Biochemist: The site on Protein Smg from Escherichia fergusonii mixes leucines and aromatic rings with many acidic side chains. How does a binder cover the greasy parts while satisfying the polar ones?

The target is: MFDVLMYLFETYIHTEAELRVDQDKLEQDLTDAGFDREDIYNALLWLEKLADYQEGLAEPMQLASDPLSMRIYTPEECERLDASCRGFLLFLEQIQVLNLETREMVIERVLALDTAEFDLEDLKWVILMVLFNIPGCENAYQQMEELLFEVNEGMLH

The starting 67-residue minibinder is: SLEEVRRLLEEFREAGVEERSPLSAYIASMLVRKFIRKASEEDKEEAERIARELRRLYREALRAEAQ

This is the structural model for those sequences.
């Protein structure tokens, strides 16, 4: 499913595309890329959760922010999110690209992925997808996109 | 443009839910949201409404396929 999500985002969001959807061409393009119906269906289910966030129907975040503490990760979360990923999430929160609510959405969406391997580059795509789909995150999405495609060495230390 | 966004929604409405795949409806909503990021403040409100309607059509189509 994750490969389908990346393909769709790169193809339709990251590149310039017309405001048109040709259903037959879209289905052919996914078939030519090697995706089957199961992968596509699972990707749509994963994306349905983001639609809930967009409509303000997402489950309430129950985390109290403590400005003097770091987020503590479970063993399951640490298995998927390595030290580089966890450090990147902290950095994005420090520069206010992520807040408490969007950080938790990102982590939850990462845990829902079916991929066997997950690295920092994969995390960056998940963050873009989450920020893109949440109303009011337009500035954060723009900042994240600039970080990914106009990287300056002075931004992470 | 906003006119192209309106036309995109009308194409989905005219085709009917069973004739549009949930994937196509989702991609349409993504394209509208991409337009929203570059739109003027006046255009954003209508474009966001259109994006929400496309998402609603997507969710309806997804439920229909699950049956």
């Amino acid at each position: 499913m994750f490969d389908v999500l990346m393909y769709l985002f790169e193809t339709y969001i990251h590149t310039e595309a017309e405001l048109r959807v040709d259903q037959d061409k879209l289905e052919q393009d996914l078939t030519d890329a090697g995706f089957d119906r199961e992968d596509i269906y699972n990707a749509l289910l994963w994306l349905e959760k983001l639609a809930d966030y967009q409509e303000g129907l997402a489950e309430p975040m129950q985390l109290a922010s403590d400005p003097l503490s770091m987020r503590i990760y479970t063993p399951e979360e640490c298995e998927r999110l390595d030290a580089s990923c966890r450090g990147f999430l902290l950095f994005l929160e420090q520069i206010q690209v992520l807040n408490l609510e969007t950080r938790e959405m990102v982590i939850e969406r990462v845990l829902a992925l079916d991929t066997a391997e997950f690295d920092l580059e994969d995390l960056k795509w998940v963050i873009l997808m989450v920020l893109f789909n949440i109303p009011g995150c337009e500035n954060a999405y723009q900042q994240m996109e600039e970080l990914l495609f106009e990287v300056n060495e002075g931004m992470l230390h | 443009s906003l006119e192209e966004v309106r036309r995109l929604l009308e194409e989905f409405r005219e085709a009917g839910v069973e004739e549009r795949s949930p994937l196509s409806a989702y991609i349409a909503s993504m394209l509208v949201r991409k337009f929203i990021r570059k739109a003027s403040e006046e255009d954003k409100e209508e474009a966001e409404r259109i994006a929400r309607e496309l998402r609603r059509l997507y969710r309806e189509a997804l439920r229909a396929e699950a049956q």

Structural biologist: We can compare substitutions, always against the running best. Every structure and binding outcome here is computed, not measured.

Biochemist: Binder Leu23, in helix 2, sits against target Leu8, Leu26, Leu30 and Leu44. What does L23I do?

Structural biologist: Predicted affinity is about the same, so leucine stays. Isoleucine reaches the same leucines, suggesting that this patch accepts either aliphatic shape.

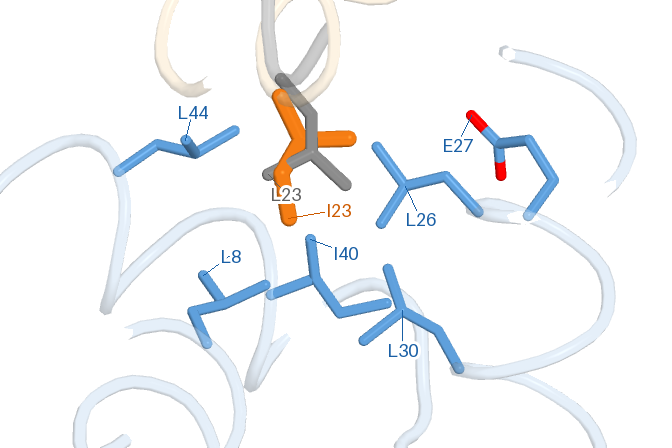
L23I, with the old side chain gray, the new one orange, and target residues including Leu8, Leu26, Leu30 and Leu44 blue. Each close-up shows one of several predicted models, with close polar atoms joined by dashes; some don't hold up in repeat predictions, and the text doesn't count them.

Biochemist: And R20A/S24A/L31I? Binder Arg20 grazes target Gln23, Ser24 rests against it, and Leu31 meets target Tyr12 and Leu19.

Structural biologist: Predicted affinity hardly moves, and the start remains the running best. The binder's placement is too uncertain to interpret.

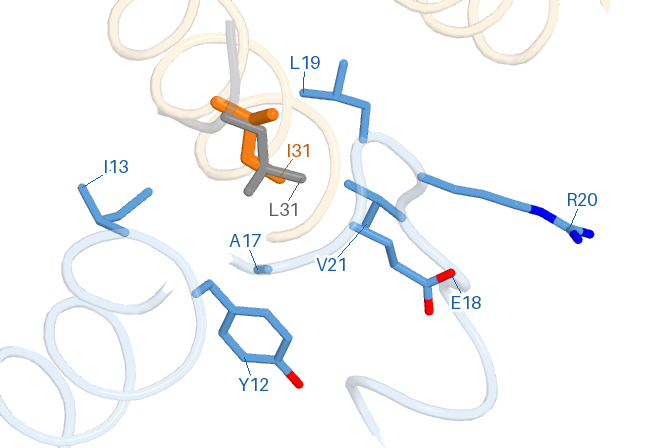
L31I near target Tyr12, Ile13 and Leu19.

Biochemist: R20Q/K34N changes that loop arginine and binder Lys34, which hydrogen-bonds to the target backbone at Ile13 and Thr15 and touches Ile13 and Phe132. What follows?

Structural biologist: A comparable predicted binder, which is not kept. Gln20 still grazes target Gln23, while Asn34 retains only target Phe132. The lysine's hydrogen bonds may therefore be dispensable.

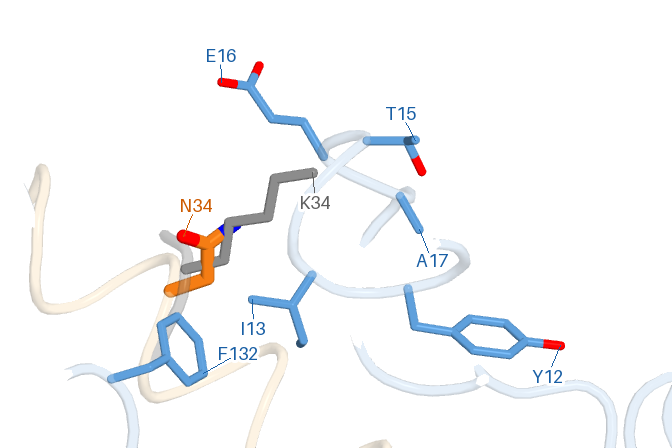
K34N beside target Ile13, Thr15 and Phe132.

Biochemist: What about L31M/K34M/R59K? Besides revisiting those helix 2 positions, it replaces binder Arg59, which forms salt bridges from helix 3 to target Glu48, Asp52 and Glu55.

Structural biologist: Predicted affinity is essentially unchanged, so the start stands. No reliable arrangement emerges to show whether lysine keeps the bridges.

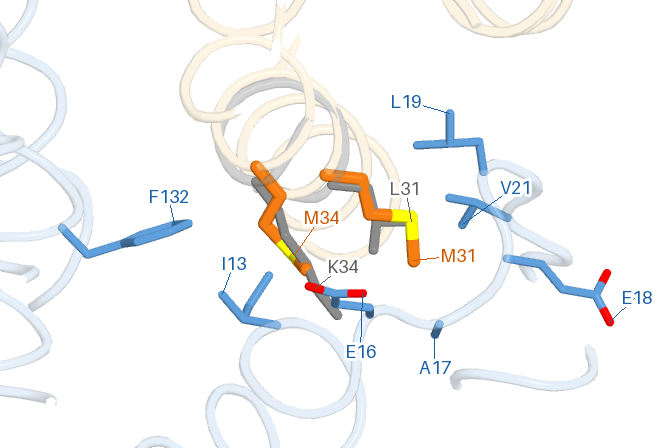
L31M and K34M with target Ile13, Leu19 and Phe132.

Biochemist: Binder Met30, in helix 2, lies against target Phe9, Ile13 and Phe132. How does M30Y fare?

Structural biologist: Predicted affinity decreases, and methionine stays. The new contacts are uncertain, but a rigid ring bearing a hydroxyl may suit this nonpolar patch less well than a flexible chain.

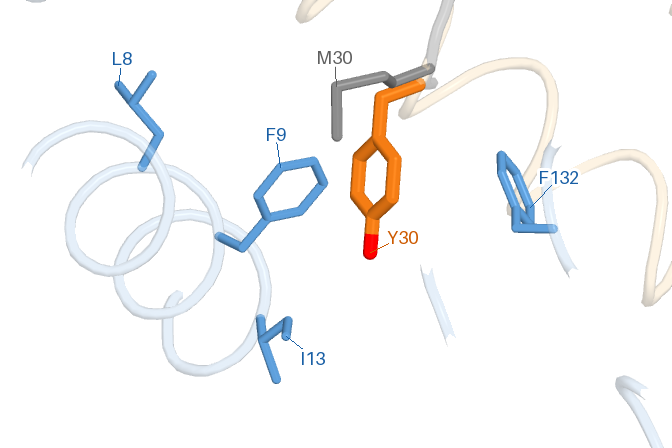
M30Y among target Leu8, Phe9, Ile13 and Phe132.

Biochemist: L31N/L62D replaces binder Leu31, by target Tyr12 and Leu19, and binder Leu62, which reaches from helix 3 to target Tyr41, Leu44, Leu45 and Glu48. The result?

Structural biologist: It is a poorer predicted binder and is dropped. There is no dependable model of its interface. Aspartate could lose hydrophobic contact and repel target Glu48, but either substitution might be responsible.

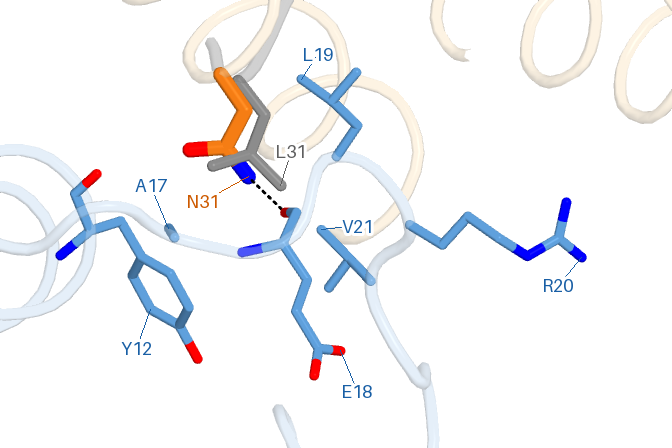
L31N near target Tyr12, Leu19 and Val21.

Biochemist: Consider E4M/R55Y. Binder Glu4, in helix 1, touches target Leu19. Binder Arg55, in helix 3, contacts target Ala51 and hydrogen-bonds to Gln54 and Asn133.

Structural biologist: Predicted affinity increases, making this the running best. Met4 still touches target Leu19, while Tyr55 contacts target Ala51 and hydrogen-bonds to the backbone of Leu47. Methionine is plausibly a better neighbour for leucine than a carboxylate is, though the two substitutions' contributions cannot be separated.

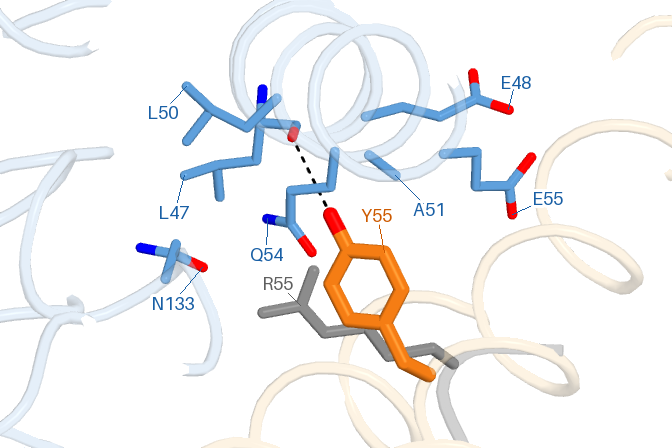
R55Y with target Leu47, Ala51, Gln54 and Asn133.

Biochemist: Y55N then replaces that tyrosine, with its contacts to target Leu47 and Ala51. What happens?

Structural biologist: This slightly better predicted binder becomes the running best. Asn55 has no consistent partner, so its contacts don't explain the gain. Elsewhere, binder Met30 picks up target Phe9, and binder Arg33 regains target Phe132. The tyrosine's hydrogen bond appears unnecessary.

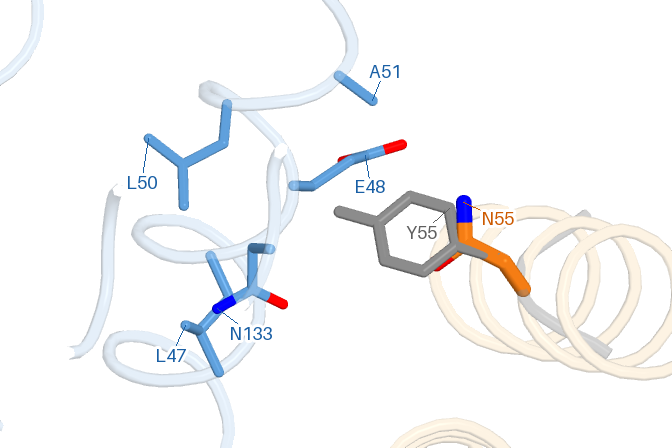
Y55N near target Leu47, Ala51 and Asn133.

Biochemist: Binder Ala66, near the end of helix 3, just brushes target Tyr41. What does A66L do?

Structural biologist: Predicted affinity stays level, and alanine is retained. Leucine only skims target Leu45, probably too peripheral to bury much surface.

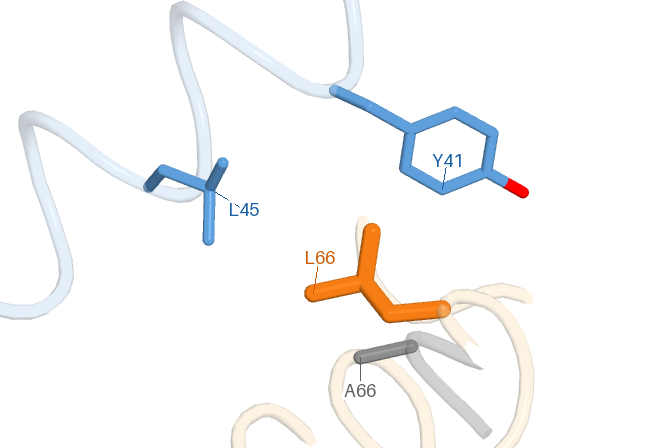
A66L beside target Tyr41 and Leu45.

Biochemist: And P22I/L23F/K38E, all in helix 2? Binder Pro22 touches target Leu44, Leu23 occupies the target's leucine patch, and Lys38 lightly contacts target Glu16.

Structural biologist: Predicted affinity decreases, so none is kept. The binder cannot be placed with confidence. Phenylalanine might crowd the patch, losing proline might alter the helix start, or glutamate might repel target Glu16.

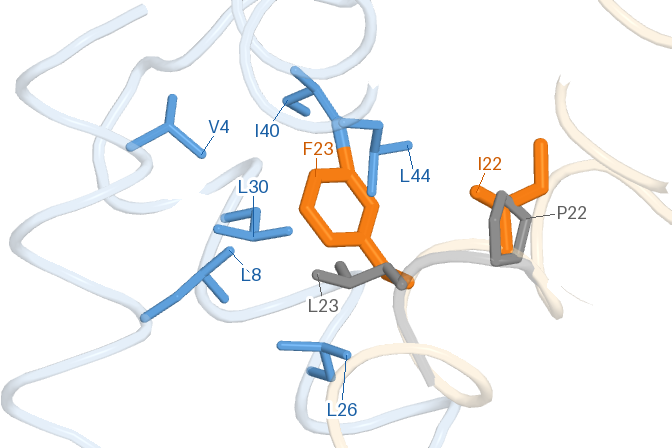
L23F and P22I with target Leu8, Leu26, Leu30 and Leu44.

Biochemist: In the running best, binder Ile27 in helix 2 contacts target Tyr12 and Leu26. What about I27V?

Structural biologist: There is a slight increase in predicted affinity, and valine is carried forward. It keeps both partners with one carbon fewer. Perhaps it fits more easily, but the contacts reveal no clear cause.

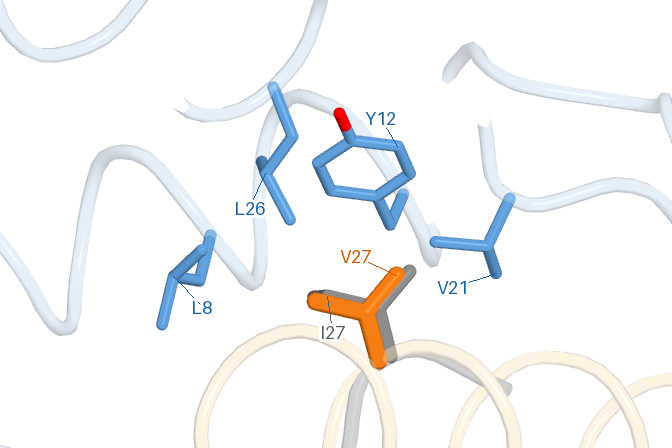
I27V among target Leu8, Tyr12, Val21 and Leu26.

Biochemist: Further along that helix, binder Arg37 now touches target Tyr141 and forms a salt bridge with Glu145. How does R37F compare?

Structural biologist: It is an equivalent predicted binder, so arginine stays. The ring lies against target Phe132, Glu138 and Tyr141, and binder Arg33 gains a salt bridge to target Glu138. These gains may simply offset the lost bridge.

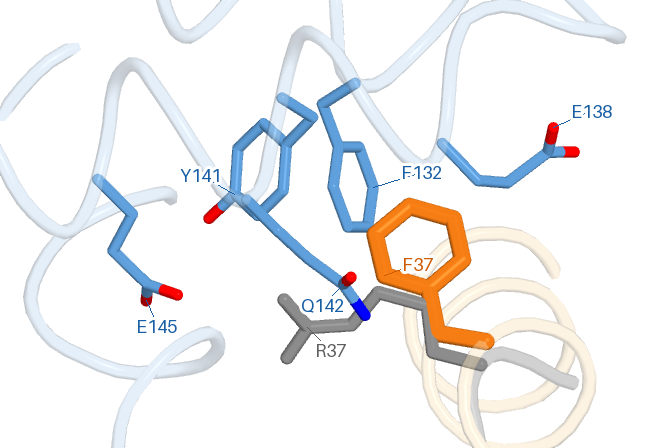
R37F with target Phe132, Glu138, Tyr141 and Glu145.

Biochemist: What of A15I/S24A/K44R? Binder Ala15, in a loop, and Lys44, in helix 3, lack stable target contacts, while Ser24 now hydrogen-bonds to target Gln23.

Structural biologist: Predicted affinity increases, and all three enter the running best. Ile15 grazes target Gln23, Ala24 rests against it without the hydrogen bond, and Arg44 remains unengaged. Elsewhere, binder Phe12 meets target Val21, and binder Glu65 forms a salt bridge with target Arg37. The binder may settle differently, helped by alanine's helix preference, but no single substitution can take the credit.

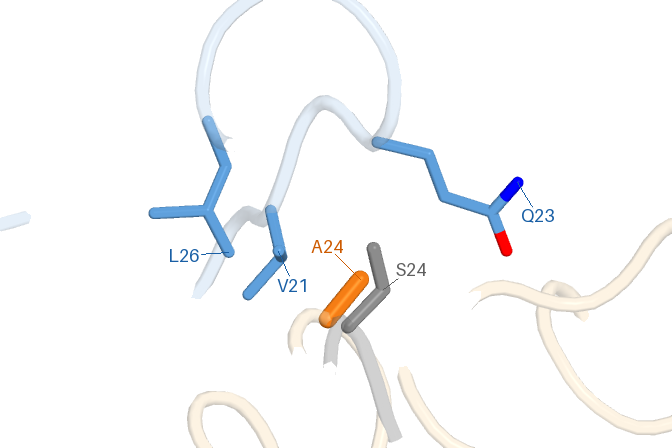
S24A beside target Val21, Gln23 and Leu26.

Biochemist: And M30F/K34R/E65Q? Binder Met30 touches target Phe9 and Phe132, Lys34 bonds to the target backbone at Ile13 and Thr15, and Glu65 holds that salt bridge.

Structural biologist: Predicted affinity is little changed, and the running best stands. Phe30 adds target Tyr12 and Ile13, Arg34 adds a hydrogen bond to the backbone of target Tyr12, and Gln65 loses the bridge. Binder Tyr26 also loses its hydrogen bond to target Asn133, so gains and losses may cancel. A ring evidently can fit at position 30, hinting that tyrosine's hydroxyl is the difficulty in M30Y.

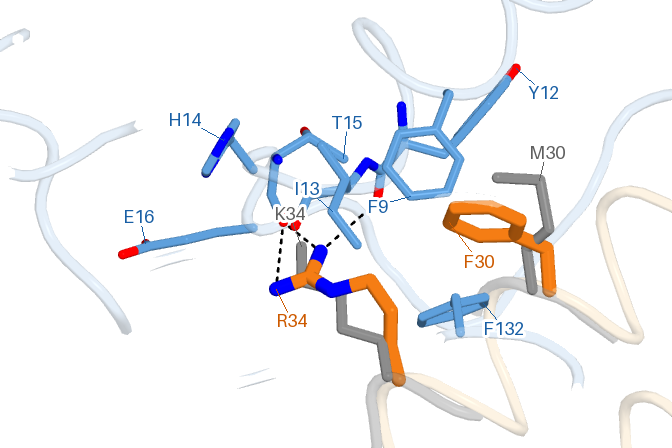
K34R and M30F with target Phe9, Tyr12, Ile13, Thr15 and Phe132.

Biochemist: Which design is best overall?

Structural biologist: The one carrying E4M/A15I/S24A/I27V/K44R/R55N. It is a far better predicted binder than the start, with a moderately confident modelled interface.

Its sequence is: SLEMVRRLLEEFREIGVEERSPLAAYVASMLVRKFIRKASEEDREEAERIARELNRLYREALRAEAQ

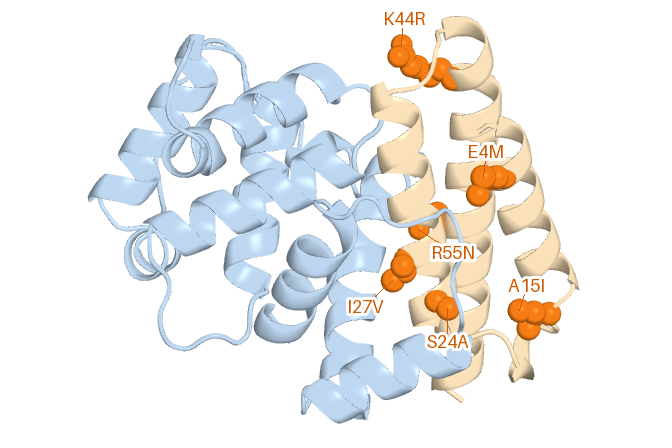
The whole final complex, with the target pale blue, the binder pale orange, and side chains that differ from the start as orange spheres.

Biochemist: So what does this target want from a binder?

Structural biologist: The predictions favor a hydrophobic face on helix 2: leucine or isoleucine at 23 for the target's leucine patch, valine at 27 for target Tyr12 and Leu26, and methionine at 30 for target Phe9 and Phe132. On either side, binder Met4 and Phe12 cover target Leu19 and Val21, while binder Tyr58 and Leu62 cover target Leu44. Met4 and Ala24 are favored only as parts of combined changes.

Polar partners surround this core in the model. Binder Ser21 hydrogen-bonds to target Gln23 and Glu27, Tyr26 to target Asn133, and Asn55, in the final model, to target Gln54. Binder Arg59 and Arg63 meet the acidic patch around target Glu48, and binder Glu65 pairs with target Arg37.

Binder positions 34, 37 and 66 appear tolerant, with no predicted gain from the replacements tried. The predictions argue against tyrosine at 30 and, less certainly because they come with other substitutions, against a bulky ring at 23 or an acid at 62.